An aspartate on a helix rich in basic and hydrophobic side chains marked the binding site on the target, a T6SS transcription factor RovC-like DNA binding domain-containing protein from Alphaproteobacteria. The binder was an 84-residue, three-helix minibinder.

Target sequence: MTAQQRRRLKNMLRAVDGRMNHADYREIAEVIFGVERVAAEPWKTSALRDAVLDLVKDGFAMINGGYRKLLRHRRRN

Starting binder sequence: QSPMVQAAKFKNKKARKKAMRELAEIYDHYASLILKVILGEDDSEEAKVEKKRKILELLAEQRKELREKFKKDKAEADKVDAAQ

The predicted pose of the binder on its target:
């Protein structure tokens, strides 16, 4: 398992925890990426917003047994 | 509200950094435990059910520890704020 895959897995777990505690996606991004980086661009068009949406989706899929697909670092429609 | 999100809003900088560090340590501890469960080699449907059960259990334990630690950190941060 690569260091990049391990970092993504940790971020997915933080994203899932945030959603289970009713944090909005911007709040999750601030925890994962930092307040300053999130504030550097408009939230609605930020690549960080897209990253958090994917982390949440992949994190819940991982809990339901999809961890092998997530470790392949692939997006699927 | 997430304890980490709330700790990030503490007014006093030292209290904020301390709380965020302590909560991050709890996240890192449980991430290591959950990663071990995920990386187990058994792919059977029975193993997937057991892995899900264990992951949800660890997340519940993490949530409890985060709330307990945050409660202490919030009390200390409020005490510091009141002294200013």
């Amino acid at each position: 398992m690569t260091a990049q895959q391990r970092r993504r897995l940790k971020n997915m777990l933080r994203a899932v925890d945030g959603r289970m505690n009713h944090a909005d996606y911007r709040e999750i991004a601030e925890v994962i990426f930092g307040v300053e980086r999130v504030a550097a661009e408009p939230w609605k068009t930020s690549a960080l917003r897209d990253a958090v949406l994917d982390l949440v989706k992949d994190g819940f899929a991982m809990i339901n047994g999809g961890y092998r697909k997530l470790l392949r670092h692939r997006r699927r429609n | 509200q997430s304890p980490m999100v709330q700790a990030a809003k503490f007014k006093n900088k030292k209290a904020r950094k301390k709380a965020m560090r302590e909560l991050a340590e709890i996240y890192d501890h449980y991430a290591s435990l959950i990663l071990k469960v995920i990386l187990g080699e058994d792919d059977s449907e029975e193993a997937k059910v057991e892995k899900k059960r264990k992951i949800l259990e660890l997340l519940a334990e993490q949530r409890k520890e985060l709330r307990e630690k945050f409660k202490k950190d919030k009390a200390e941060a409020d005490k510091v704020d009141a002294a200013q």

Nothing was measured in the laboratory: every structure and every effect came from computational prediction. Each design was made from, and compared with, the best one so far, called the parent sequence. All changes refer to the binder.

## Design 1: position 51

The change p.Lys51Ile was predicted to destabilize the complex severely. Lys51, in helix 3, had hydrogen-bonded to target Tyr67, which an isoleucine side chain cannot do. No reliable pose emerged, so that explanation was tentative. The parent sequence was kept.

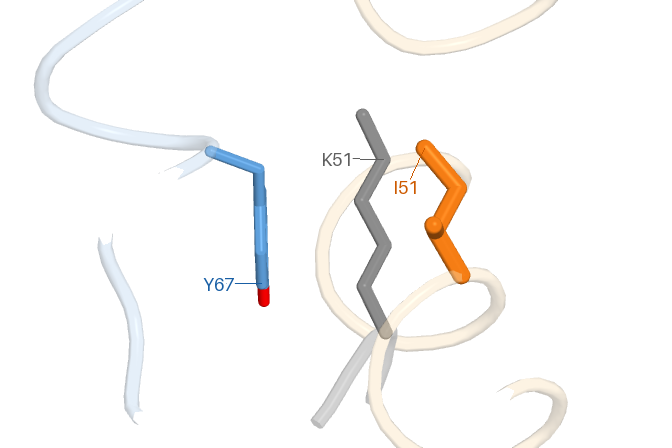
Close-up of p.Lys51Ile near target Tyr67, with the old side chain gray, the new one orange and target residues blue. Throughout, dashed lines are the polar contacts of just the one model drawn; the text follows the consensus of the predictions, so the two can differ.

## Design 2: position 52

With p.Lys52Gln, predicted binding was much weaker, and the change was dropped. Lys52 had lain against target Ile63 and Asn64 and hydrogen-bonded to the latter. Glutamine can also donate hydrogen bonds, so lysine's reach or charge may have mattered, although the variant could not be placed with confidence.

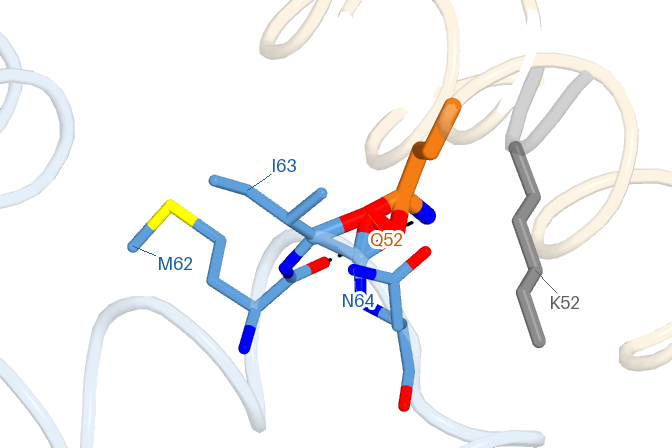
The change p.Lys52Gln beside target Met62, Ile63 and Asn64.

## Design 3: positions 62 and 66

The pair p.Gln62Arg/p.Leu66Gln gave a large predicted loss and was discarded. Both original helix 3 residues had only grazed target Asp17. An arginine near that carboxylate might have formed a salt bridge, but no dependable pose was found, and the faint original contacts did not explain the loss.

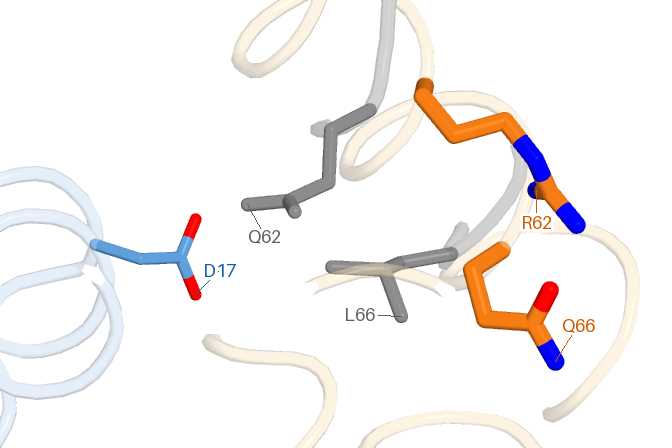
The changes p.Gln62Arg/p.Leu66Gln near target Asp17, overlaid on the parent's pose.

## Design 4: positions 24 and 31

The changes p.Ala24Ile/p.Ala31Phe were expected to hurt badly and were not kept. In helix 2, Ala24 had lightly touched target Arg14, and Ala31 target Lys10 and Leu13. Bulkier side chains may have held the helices apart, but the pose was uncertain and neither change was tested alone.

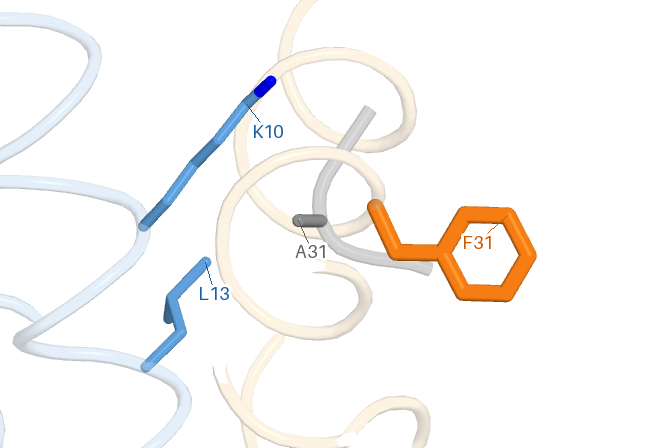
The change p.Ala31Phe near target Lys10 and Leu13, overlaid on the parent's pose.

## Design 5: positions 5 and 66

The design carrying p.Val5Ala/p.Leu66Ala was predicted to bind far more weakly and was set aside. Val5, in helix 1, had rested on target Glu27, while Leu66 had skimmed target Asp17. Trimming both removed hydrophobic surface that may have supported the interface or the binder's fold; no trustworthy pose was available to check.

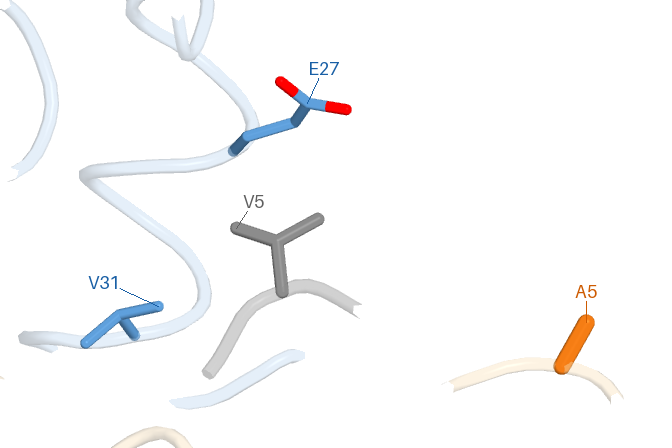
The change p.Val5Ala near target Glu27 and Val31, overlaid on the parent's pose.

## Design 6: positions 9 and 59

A large predicted loss followed p.Lys9Phe/p.Leu59Glu, and the parent sequence stood. Lys9 had formed a salt bridge with target Glu27, and Leu59 had brushed target Met20 and Ile63. Removing the charge pair or placing a carboxylate beside hydrophobic residues could each have been costly. The variant's placement was unresolved.

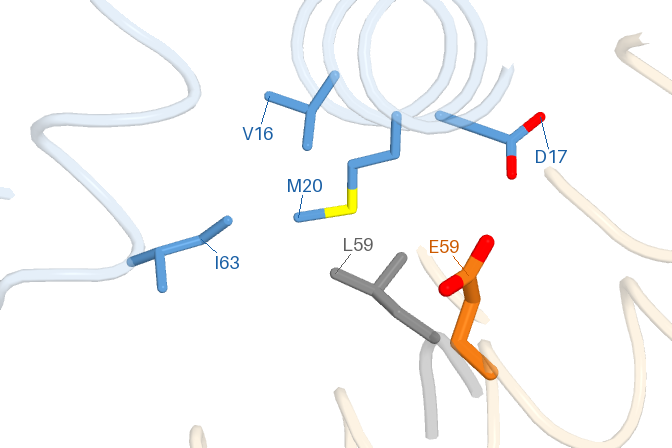
The change p.Leu59Glu among target Val16, Asp17, Met20 and Ile63, overlaid on the parent's pose.

## Design 7: positions 8 and 62

The pair p.Ala8Leu/p.Gln62Met was predicted to stabilize the complex greatly, and this design became the parent sequence. Ala8 had made no persistent target contact, whereas Leu8 reached target Glu30, Val31 and Val35. Binder Met62 packed against target Leu13, where glutamine had only grazed target Asp17. Both changes plausibly buried more hydrophobic surface, though their shares could not be separated.

The pose also shifted. Binder Tyr27 gained packing against target Lys10 and Leu13, and binder Ala31 against target Leu9. Binder Asp28 lost its salt bridge to target Arg14, Lys51 its hydrogen bond to target Tyr67, and Lys52 its contact with target Ile63, so those interactions appeared dispensable in the new pose.

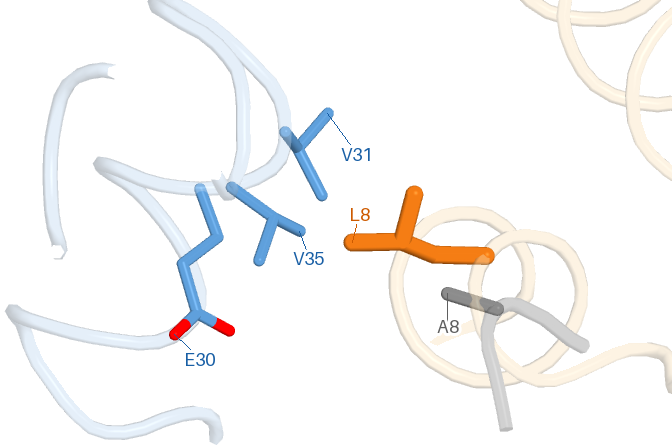
The change p.Ala8Leu beside target Glu30, Val31 and Val35.

## Design 8: positions 4 and 27

Predicted binding was much weaker with p.Met4Ser/p.Tyr27Trp, which was rejected. Met4 had covered target Arg14 and Val31; serine retained only Val31. Trp27 kept tyrosine's packing against target Lys10, Leu13, Arg14 and Asp17, but not its hydrogen bond to Asp17. Among other rearrangements, binder Met62 left target Leu13. The missing hydroxyl and the reduced packing were both possible causes.

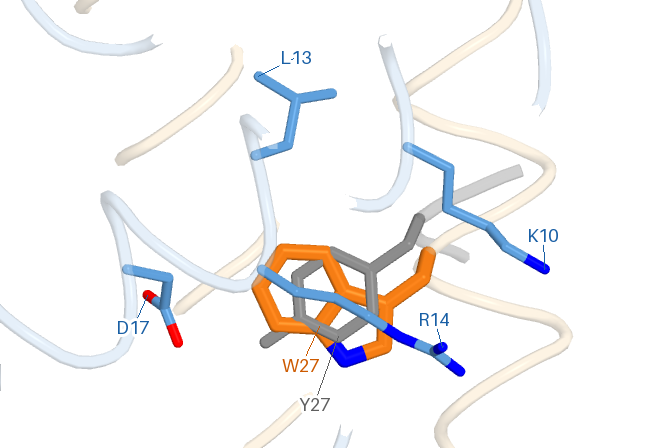
The change p.Tyr27Trp against target Lys10, Leu13, Arg14 and Asp17.

## Design 9: positions 20 and 28

The changes p.Met20Val/p.Asp28Trp were predicted to destabilize the complex sharply and were abandoned. Binder Met20 had scarcely reached target Val31, and Asp28 had lain against target Lys10. Tryptophan removed a negative charge facing basic residues, and valine suits helices less well than methionine. Without a credible pose, either explanation remained speculative.

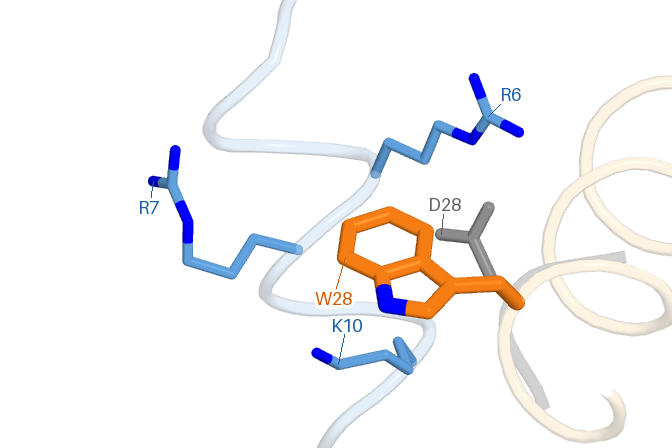
The change p.Asp28Trp near target Arg6, Arg7 and Lys10.

## Design 10: positions 24 and 52

The pair p.Ala24Ser/p.Lys52Phe was expected to hurt and was not carried forward. Ser24 hydrogen-bonded to target Lys10, which alanine had barely reached, and Phe52 traded lysine's contact with target Asn64 for target Met62 and Ile63. The pose moved, giving binder Met4 and Val5 new contacts, but binder Leu8 left target Val35, Lys9 lost its salt bridge to target Glu27, and Ile38 left target Met62. Those losses may have outweighed the additions.

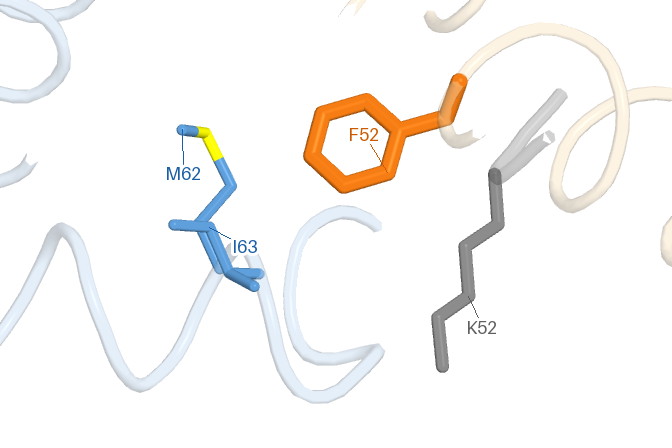
The change p.Lys52Phe near target Met62 and Ile63, with the old binder overlaid on the new pose.

## Design 11: position 63

The single change p.Arg63Gln produced a predicted gain and entered the parent sequence. Arg63, in helix 3, had formed a salt bridge with target Asp17 and a hydrogen bond with target Asn21. Glutamine gave up both, hydrogen-bonded to Asp17 instead and stayed against target Met20. A shorter, neutral donor may have fitted better beside this positively charged target helix.

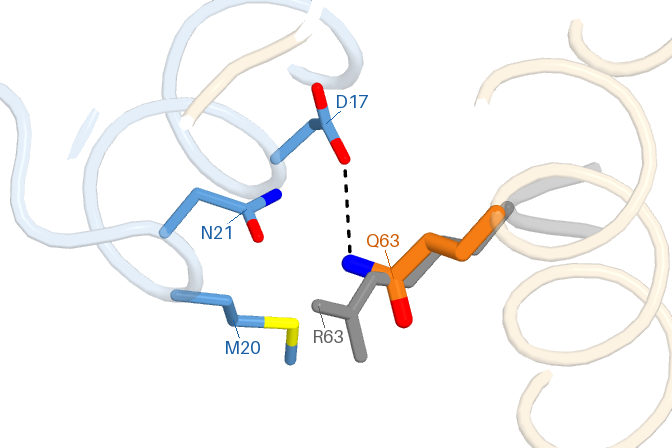
The change p.Arg63Gln beside target Asp17, Met20 and Asn21.

## Design 12: positions 45 and 65

Predicted binding was essentially unchanged by p.Glu45Pro/p.Glu65Asp, so the parent sequence remained. Neither helix 3 position held a lasting target contact before or after. The proline was probably tolerated because it lay at the start of the helix.

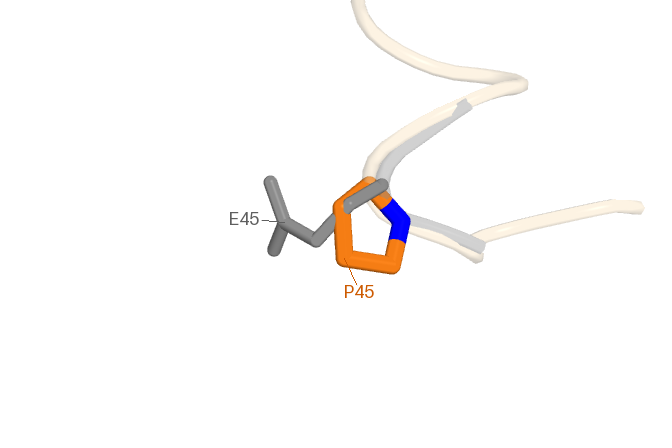
The change p.Glu45Pro, with no target residue close enough to draw.

## Design 13: positions 30 and 63

With p.Tyr30Phe/p.Gln63Glu, the binder was predicted to bind much more weakly, and the pair was dropped. Position 30 only grazed target Leu13 with either ring. Glu63 hydrogen-bonded to target Asn21, but lost the contact with target Met20 and replaced the hydrogen bond to target Asp17 with a close approach of like charges. Repulsion was the likelier cause, although the change was not isolated.

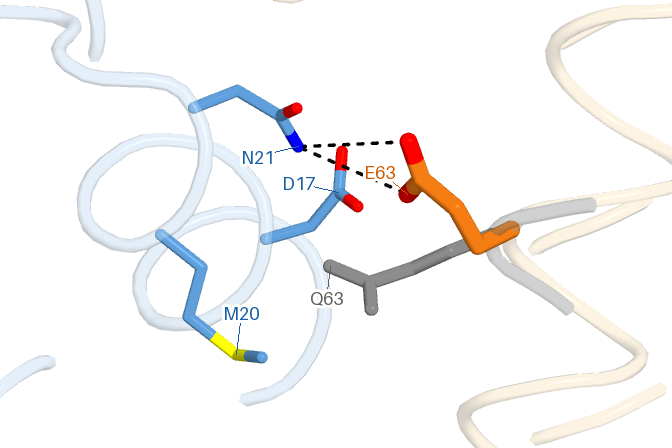
The change p.Gln63Glu near target Asp17, Met20 and Asn21.

## Design 14: position 78

The change p.Asp78Glu was predicted to be about neutral and was not adopted. Neither acid, near the end of helix 3, engaged the target steadily. A new contact between binder Leu39 and target Met1 brought no evident benefit.

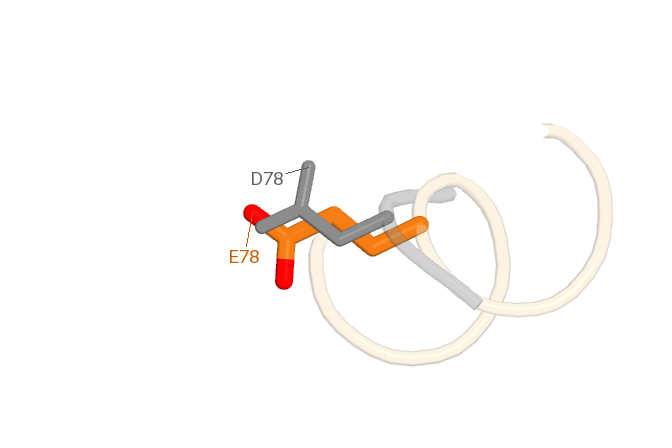
The change p.Asp78Glu, with no target residue within drawing range.

## Design 15: positions 28 and 34

A predicted loss accompanied p.Asp28Trp/p.Ile34Trp, leaving the parent sequence in place. Trp28 spread over target Arg6, Arg7 and Lys10 but forfeited the salt bridge to target Arg14 that Asp28 made in this parent. Trp34 kept isoleucine's contacts with target Leu9 and Leu13 and added target Met62 and Ile63, while binder Leu59 moved from target Ile63 to Val16. The broader packing apparently did not offset the lost charge pair or possible crowding.

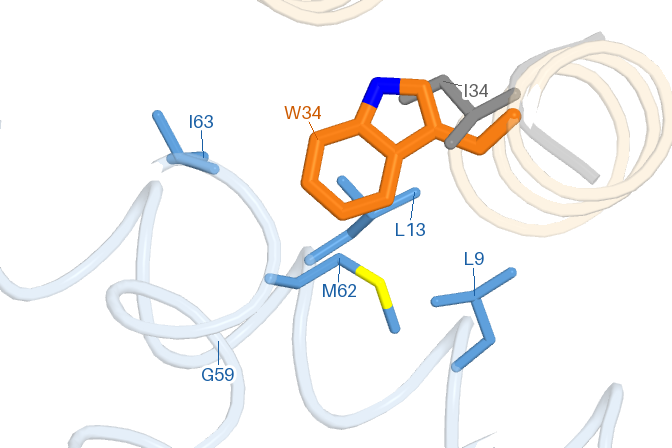
The change p.Ile34Trp among target Leu9, Leu13, Gly59, Met62 and Ile63.

## Design 16: position 41

The change p.Glu41Asp made little predicted difference and was not retained. This loop residue kept its charge and had no stable target contact in either form. Binder Leu35 lost its contact with target Arg6 at no apparent cost.

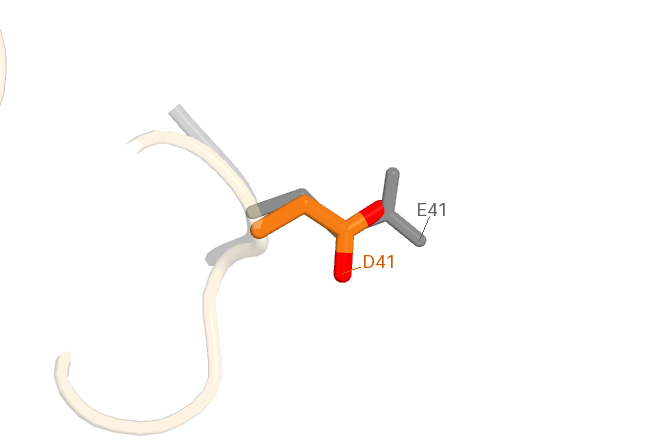
The change p.Glu41Asp, with no target residue near enough to show.

## Design 17: position 52

The change p.Lys52Tyr was expected to hurt severely and was discarded. In this parent, Lys52 only lightly touched target Ile63 and Asn64, too little to explain the loss, and the variant had no reliable pose. Glutamine, phenylalanine and tyrosine had all appeared here in designs with weaker predicted binding, suggesting a role for lysine's charge or long, flexible chain.

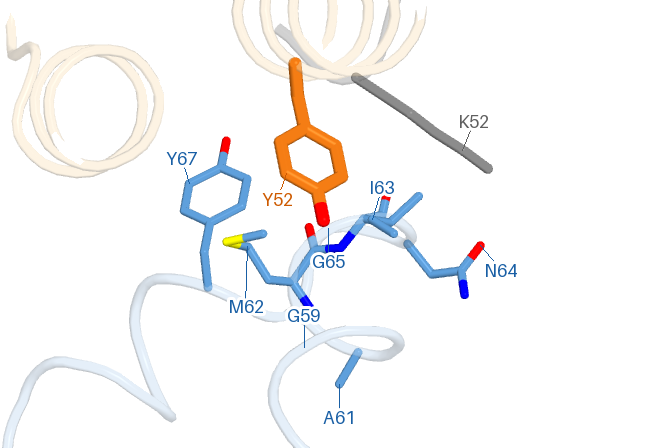
The change p.Lys52Tyr near target Met62, Ile63, Asn64 and Tyr67, overlaid on the parent's pose.

## Design 18: positions 24 and 32

The design with p.Ala24Ser/p.Ser32Gly was predicted to bind more tightly and became the parent sequence. Alanine had only skimmed target Arg14, whereas Ser24 hydrogen-bonded to target Lys10. Gly32 just reached target Arg6, where serine had made no steady contact. Binder Asp28 gained a salt bridge and a backbone hydrogen bond to Arg6, and binder Gln1 formed a backbone hydrogen bond with target Asn21.

Glycine may have made room for Arg6, though neither change was tested alone. The reappearance of Ser24 in a gain pointed toward Phe52 as the likelier liability in design 10.

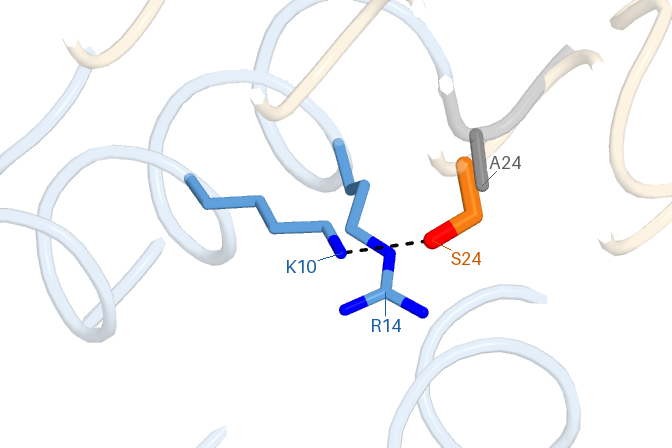
The change p.Ala24Ser near target Lys10 and Arg14.

## The resulting binder

Design 18 was the best overall, carrying p.Ala8Leu/p.Ala24Ser/p.Ser32Gly/p.Gln62Met/p.Arg63Gln. Its interface was modelled with confidence, and predicted binding was far stronger than at the start.

Final binder sequence: QSPMVQALKFKNKKARKKAMRELSEIYDHYAGLILKVILGEDDSEEAKVEKKRKILELLAEMQKELREKFKKDKAEADKVDAAQ

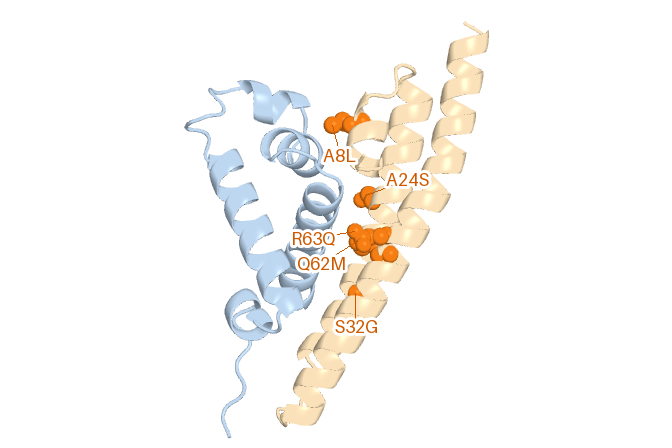
The final complex, with the target pale blue, the binder pale orange and the side chains that differ from the start as orange spheres.

## What the predictions favored

The predictions favored neutral hydrogen-bond donors, binder Tyr27 and Gln63, at target Asp17. Around them lay mostly aliphatic packing: binder Met4 and Leu8 on target Val31, binder Ala31, Ile34, Leu35 and Met62 over target Leu9 and Leu13, and binder Ile38, Ile55, Leu56 and Leu59 across target Met20, Met62, Ile63 and Tyr67.

Polar partners completed the interface. Binder Lys9, Asp28 and Asp43 paired with target Glu27, Arg6 and Arg68, respectively, and binder Ser24 bonded to target Lys10. Lysine was preferred at binder positions 51 and 52, near target Tyr67 and Asn64.

Mostly on the evidence of paired changes, the predictions disfavored acids at binder positions 59 and 63, shorter side chains at 4 and 5, and larger aromatic ones at 27, 28, 31 and 34. Changes away from the interface, at 41, 45, 65 and 78, offered no predicted advantage.